A lone tryptophan sits among the other aromatic and acidic side chains of this largely helical site on a bacterial DUF4065 domain-containing protein. The binder was a nanobody. Its complexes were modelled and the binding effects predicted from them, so nothing here was measured.

Target: MNEITIFSVAEWFLNKEPMTHKKLQKLCWYAYSWFIYIENDSPEDLTNKLFDCKFQAWVHGPVSTELYDIYKGSGMTLLETSKSPKFNAEVEKFLNDIFDNYGEFDGGELESITHQELPWKNARGDLKPYEASQNVISDKDIFKEYAER

Starting nanobody: EVQLQASGGGLVQAGGSLRLSCAASGRDSVTFVMAWFRQAPGKEREFVTAIRLSLGTTSYTDSVKGRFTISRDNAKNTVYLEMNSLKPEDTAVYYCATPDSIFNRHPHNPNGMDYWGQGTQVTVSS

Predicted complex (target, then binder):
């Protein structure tokens, strides 16, 4: 079984299908986000995480800079992988649920969805929609977004 | 489709113990979370405990902490609820449940559960 990191989760998604860097970032974002909601009891204690990551509220939605540094310069090309990370059955069911729910969208559609959600909006604060930012997205806001639905 | 079978209920004196089981079967029986709820006569169904099967993380409602333990058999799709130091207020029909997806399905919320076992009656008397 492979260690669960943003990198191994990204490789897992790339093993499902080739995709753009933007789509990969958003799938990893939604995997991180839903795991926080389902695996913790309240926004006051969010210690159970799929992986550690500080997503930033960029113009085009949540971004991991660590993933960005690996895949920057790819533009709109489809990323591929030769790796096939393995996780336990429950984590793979979780990731399959994420892929089944979000994988039909392209990166721009996923970006648009993130722009409507509390975590990205709160981290942006009063910034204009196209102003750059490195503001870190709050894990509490992730939990609150899904709890209020 | 997942099928859940809850069993192990019965009549027990206050201070006694029971062990409930919930077995998952059917197509695609791997579940992400399994929860126990209970319903006393004239009351709404309430959350008791849950186990998240990815990390083994457990949750308990306050009234059962320290007395109840939820666990999983790693070799089987079966979850157990060990109930110790039982009290008359624990008398209820106990249900196990799981959602069919993770979206908007927090384990404490009975309205988020898609598959329910048949209830098993627990009666605690003096």
């Amino acid at each position: 079984m492979n260690e669960i990191t943003i990198f191994s989760v990204a490789e897992w998604f790339l093993n499902k299908e080739p995709m753009t860097h933007k789509k990969l970032q958003k799938l990893c974002w939604y995997a991180y986000s839903w795991f926080i909601y389902i695996e913790n009891d309240s926004p006051e204690d969010l210690t159970n995480k799929l992986f550690d990551c500080k997503f930033q509220a960029w113009v085009h939605g949540p971004v991991s800079t660590e993933l960005y540094d690996i895949y920057k310069g790819s533009g709109m090309t489809l990323l591929e992988t030769s790796k096939s990370p393995k996780f336990n059955a429950e984590v793979e069911k979780f990731l399959n649920d994420i892929f089944d729910n979000y994988g039909e969208f392209d990166g721009g559609e996923l970006e648009s969805i993130t722009h409507q959600e509390l975590p990205w909006k709160n981290a942006r604060g009063d910034l204009k929609p196209y102003e750059a930012s490195q503001n870190v997205i709050s894990d509490k806001d992730i939990f609150k977004e899904y709890a209020e639905r | 489709e997942v099928q859940l079978q809850a069993s192990g209920g019965g009549l027990v004196q206050a201070g006694g113990s029971l062990r409930l089981s919930c077995a998952a079967s059917g197509r695609d029986s791997v579940t992400f979370v399994m929860a126990w709820f209970r319903q006393a006569p004239g009351k709404e169904r309430e959350f008791v405990t849950a186990i998240r099967l990815s990390l083994g993380t457990t949750s308990y409602t306050d009234s059962v902490k320290g007395r109840f333990t939820i666990s999983r058999d790693n070799a089987k799709n079966t979850v157990y609820l060990e109930m110790n130091s039982l009290k008359p207020e624990d008398t209820a029909v106990y249900y196990c449940a799981t959602p069919d997806s993770i979206f908007n399905r927090h384990p404490h919320n009975p309205n988020g559960m898609d598959y329910w076992g048949q209830g098993t009656q627990v009666t605690v008397s003096s």

Numbering is sequential along each chain. Mutations are always in the binder, and "the reference" is the best design so far, on which each new one was built.

The first design made S54I/L55T/H106R. In CDR2, S54 had touched target F35 and hydrogen-bonded to E39, while L55 lay against F35 and N48. In CDR3, H106 had bonded to the target backbone at Y37 and N40. This sequence was predicted to bind more tightly and became the reference. I54 reached target F35, E90, V91 and F94, and T55 took over bonding to E39, though R106 only grazed Y37. Added hydrophobic burial probably outweighed that loss.

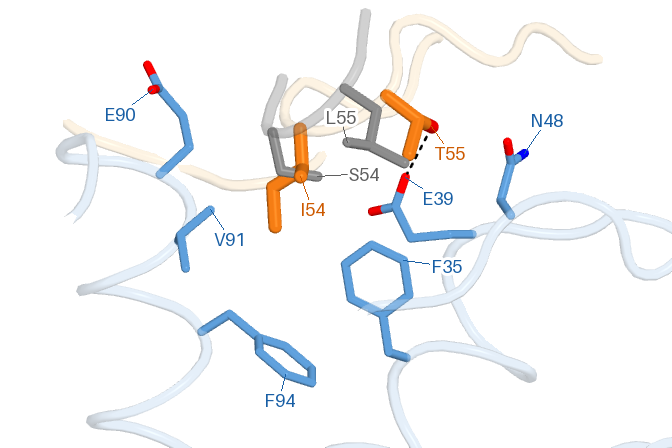
S54I/L55T near target F35, E39 and F94, with old side chains gray, new ones orange and target residues blue. In every panel, a dashed line is a polar contact in that particular model; the description keeps to bonds found in a majority of the models.

L53K/T55G/S59Y changed that threonine and two residues that brushed target E90 and D41. The computed outlook was strongly negative. No reliable pose emerged, so lost threonine contacts are only a guess at the cause.

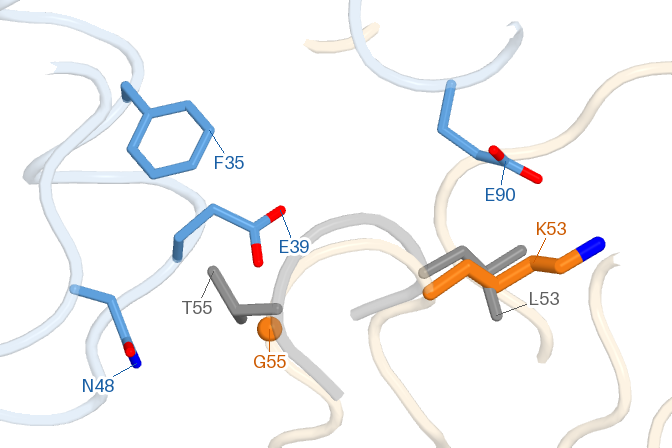
T55G/L53K near target F35, E39, N48 and E90.

Next came R52K/T57V/R106Y. R52 had formed a salt bridge with target D41 and bonded to the I38 and N40 backbone, T57 had bonded to N48, and R106 had grazed Y37. The model suggested a looser binder than the reference. K52 kept the salt bridge but lost N40, V57 lost the N48 bond, and Y106 only brushed target R149. The missing hydrogen bonds plausibly mattered.

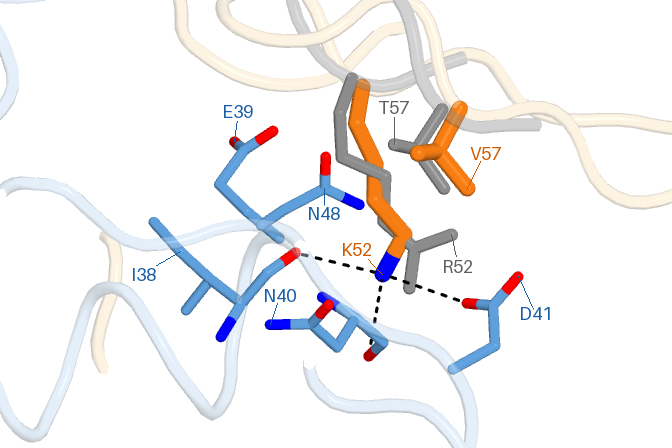
R52K/T57V near target I38, N40, D41 and N48.

I54P/T58S/S59G/R105K replaced the isoleucine on the hydrophobic patch, two residues skimming target D41, and an arginine bonded to the backbone of target R149. With these mutations, predicted affinity fell steeply. The complex could not be modelled with confidence, but proline and glycine may have distorted CDR2.

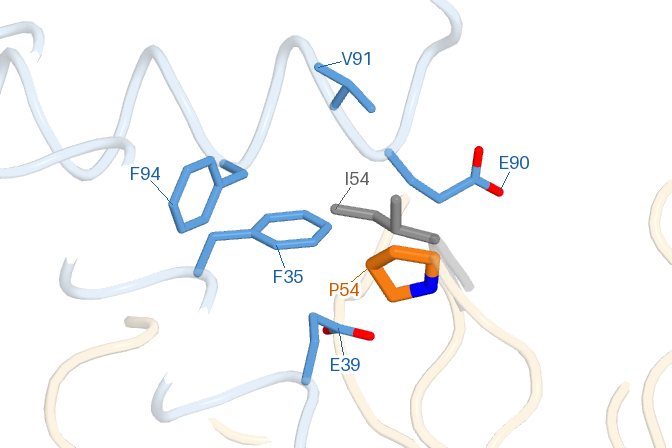
I54P near target F35, E90, V91 and F94.

T55V swapped a hydroxyl for a methyl in the residue that touched target F35 and N48 and bonded to E39. This sequence was predicted to bind more loosely. V55 still met F35 and N48, but the E39 bonds vanished, as did bonds from binder T57 and R105. Since valine and threonine are nearly the same size, the hydroxyl was probably the useful feature.

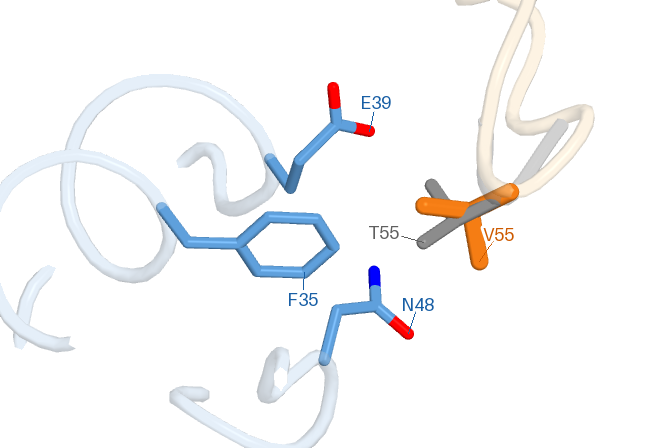
T55V near target F35, E39 and N48.

I54L/T58G/D100W/F103L altered I54, two marginal contacts, and the CDR3 ring lying against target W34, D97, I98, N101 and Y102. The predicted outlook was very poor. Without a trustworthy pose, the contacts could not explain why.

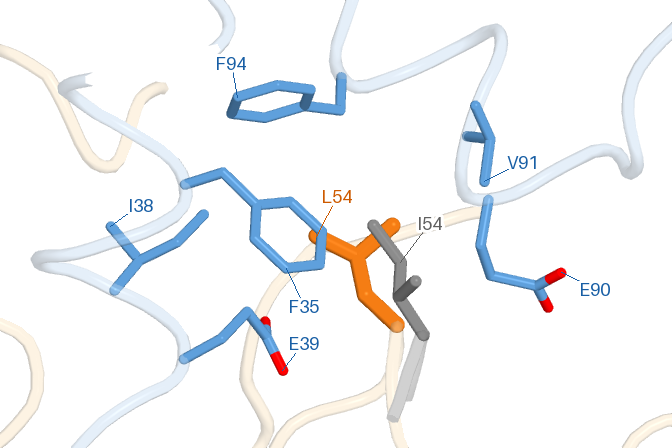
I54L near target F35, V91 and F94.

R105F put an aromatic ring where arginine had contacted target R149. It made an expected tighter binder and became the reference. F105 rested on target I38, and its backbone bonded to Y37 and R149. The backbone of binder F103 also gained a bond to R149. Covering the nonpolar I38 and adding backbone bonds could both have helped.

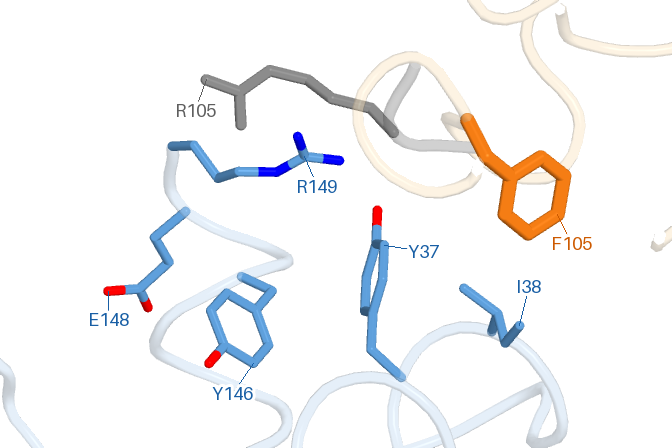
R105F near target Y37, I38 and R149.

V30S/F32S/I54P/F105Y extended into CDR1, where V30 had covered target A89, E90 and K93, and F32 had met I38. Here modelled affinity dropped sharply. Both serines largely lost contact, P54 kept only target E90, and Y105 stayed on I38. Uncovering so much nonpolar surface was the likely cost.

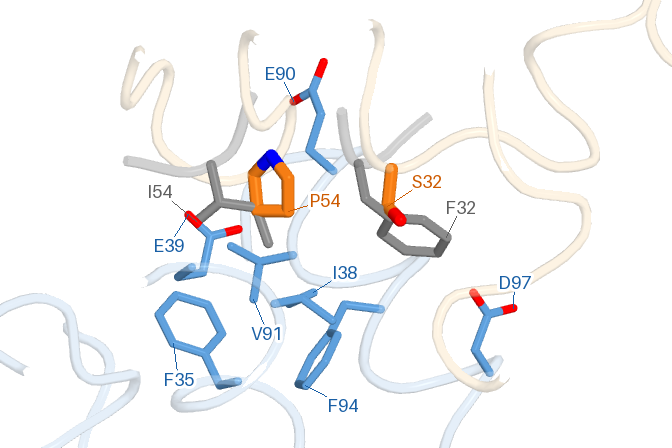
I54P/F32S near target F35, I38 and F94.

D100L removed a CDR3 charge that had grazed target K93. This sequence was predicted to bind about as tightly and was not kept. L100 bonded to K93 through its backbone, so the side chain apparently mattered little.

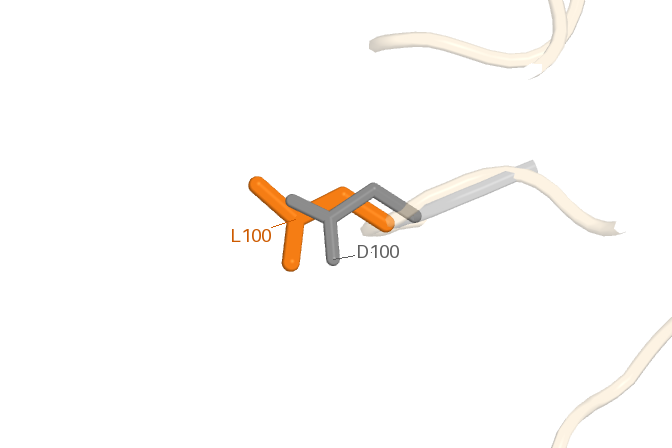
D100L, with no target residue close enough to draw.

I54Y/I102F/F105W/R106K enlarged three hydrophobic residues, including I102 against target W34, I38, F94, D97 and I98, and replaced the arginine beside R149. The computed outlook was strongly unfavorable. F102 and W105 kept similar neighbors, Y54 traded target V91 for I38 and E39, and K106 bonded to the R149 backbone. Binder positions 103 and 105 lost their bonds to R149. Crowding is possible, but the contacts hardly explained so large a drop.

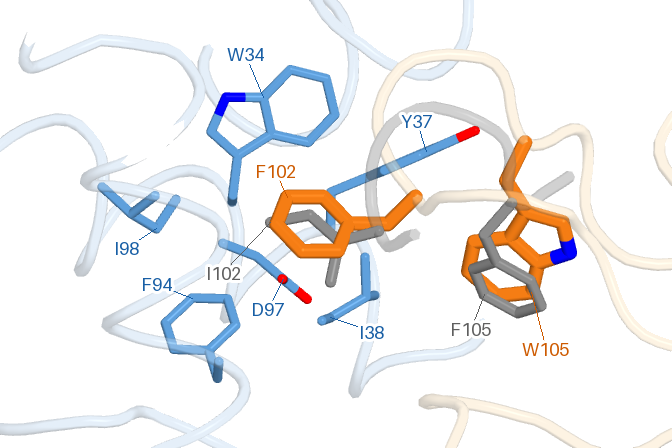
I102F/F105W near target W34, Y37, I38 and F94.

F32G/R52P/L53D/R106L replaced the ring on target I38, the salt bridge to D41, a light contact with E39 and E90, and the arginine beside R149. The prediction was a looser binder than the reference. P52 retained only E39, and the other three made glancing contacts. Losing the bridge and adding aspartate near two glutamates probably suited this acidic surface poorly.

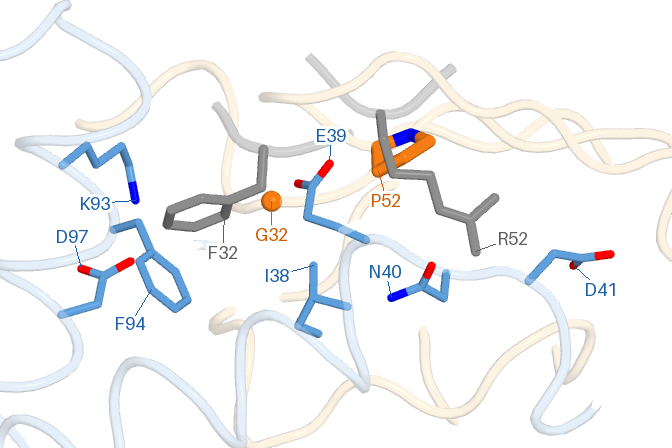
R52P/F32G near target I38, E39 and D41.

T31G trimmed a CDR1 residue that had skimmed target E90. Predicted affinity was essentially preserved, and the reference stood. G31 remained peripheral, which may explain the tolerance, although two CDR3 bonds to target R149 disappeared.

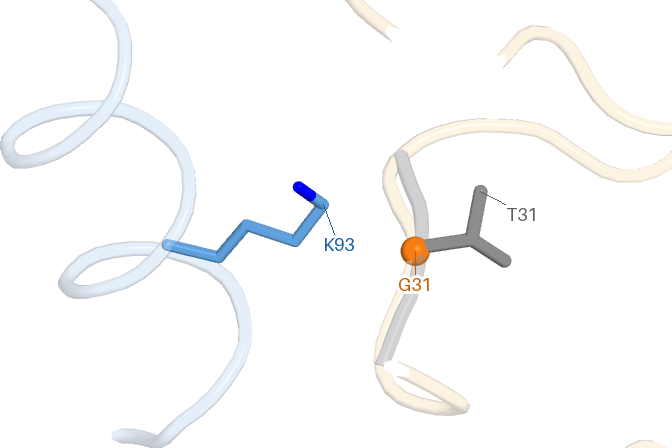
T31G near target K93.

V30I/F32I/R52W/F103M changed two CDR1 contacts, the arginine paired with target D41, and the ring beside W34. This sequence was expected to bind more loosely. I30 kept its partners, I32 moved to target K93 and F94, W52 could not form the salt bridge, and M103 lost D97 and I98. Either loss might account for the result.

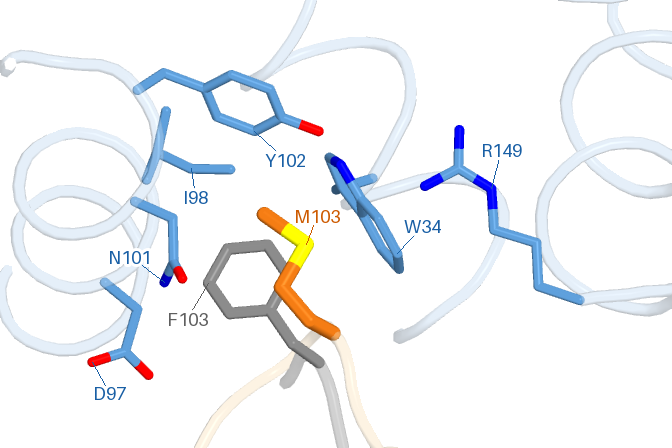
F103M near target W34, I98 and Y102.

In F32L/I102V/H108Y/P110E, F32 had touched target I38, I102 had sat among W34, F94 and I98, H108 had brushed D41, and P110 had made no lasting contact. The computed outlook was positive, and this became the reference. L32 spanned target I38, E90, K93 and F94, V102 retained W34, I38 and F94, and Y108 hydrogen-bonded to D41. E110 stayed off the interface. Broader packing and the new bond may have helped, but no mutation was tested alone.

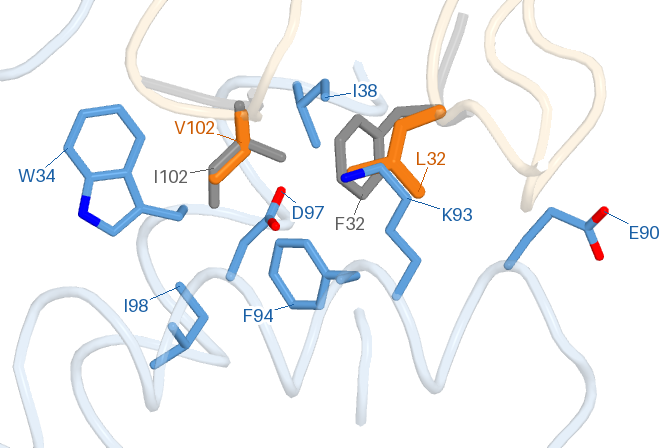
I102V/F32L near target W34, I38, K93 and F94.

L53I/S59Q/F103Y changed a leucine skimming target E39 and E90, a serine now bonded to D41, and the ring beside W34. With these mutations, predicted affinity declined. I53 met E90 and Y103 bonded to the D97 and I98 backbone, but Q59 lost the D41 bond and binder I54 left target F94. Those losses perhaps outweighed the gains.

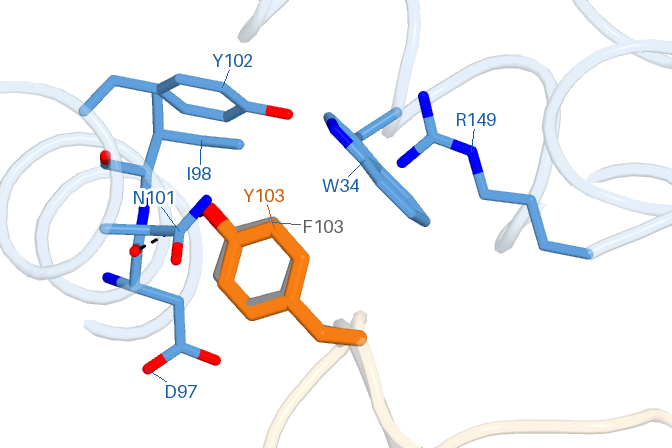
F103Y near target W34, D97 and I98.

T58N/D100R/F103P/R106L replaced that same ring and residues next to target D41, K93 and R149. This sequence was predicted to bind more loosely. N58 and R100 matched their predecessors' contacts and L106 only grazed the target, while P103 kept just W34 and N101. Proline probably filled too little of the ring's space.

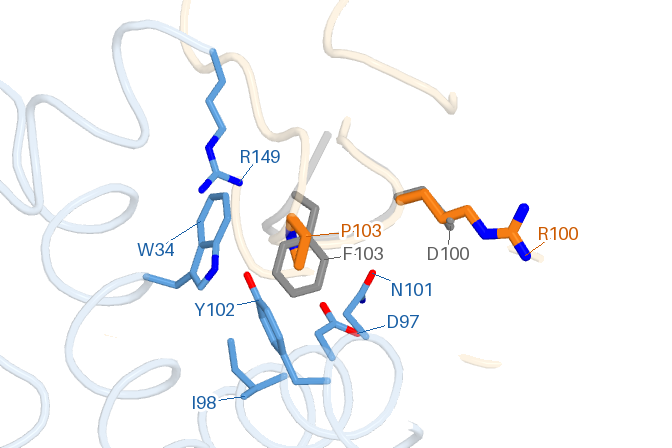
F103P/D100R near target W34, N101 and Y102.

The best design carried F32L/S54I/L55T/I102V/R105F/H106R/H108Y/P110E and was predicted to bind far better than the start, with a confidently modelled interface.

Final nanobody: EVQLQASGGGLVQAGGSLRLSCAASGRDSVTLVMAWFRQAPGKEREFVTAIRLITGTTSYTDSVKGRFTISRDNAKNTVYLEMNSLKPEDTAVYYCATPDSVFNFRPYNENGMDYWGQGTQVTVSS

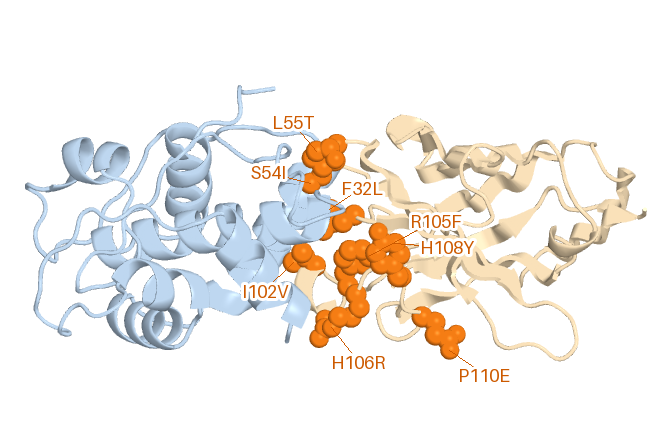
The final complex, with the target pale blue, the binder pale orange and mutated side chains as orange spheres.

Overall, the predictions favored aliphatic side chains at binder positions 32, 54 and 102 over target W34, F35, I38 and F94, with phenylalanines at 103 and 105. At the polar edge, they favored binder T55 and T57 bonding to target E39 and N48, and binder R52, S59 and Y108 engaging target D41. Only T55 and F105 were supported by single mutations, while positions 31 and 100 each tolerated one. Designs fared worse when they lost the T55 hydroxyl or the R52 salt bridge, replaced F103, put proline at a contact, or enlarged several hydrophobic contacts at once.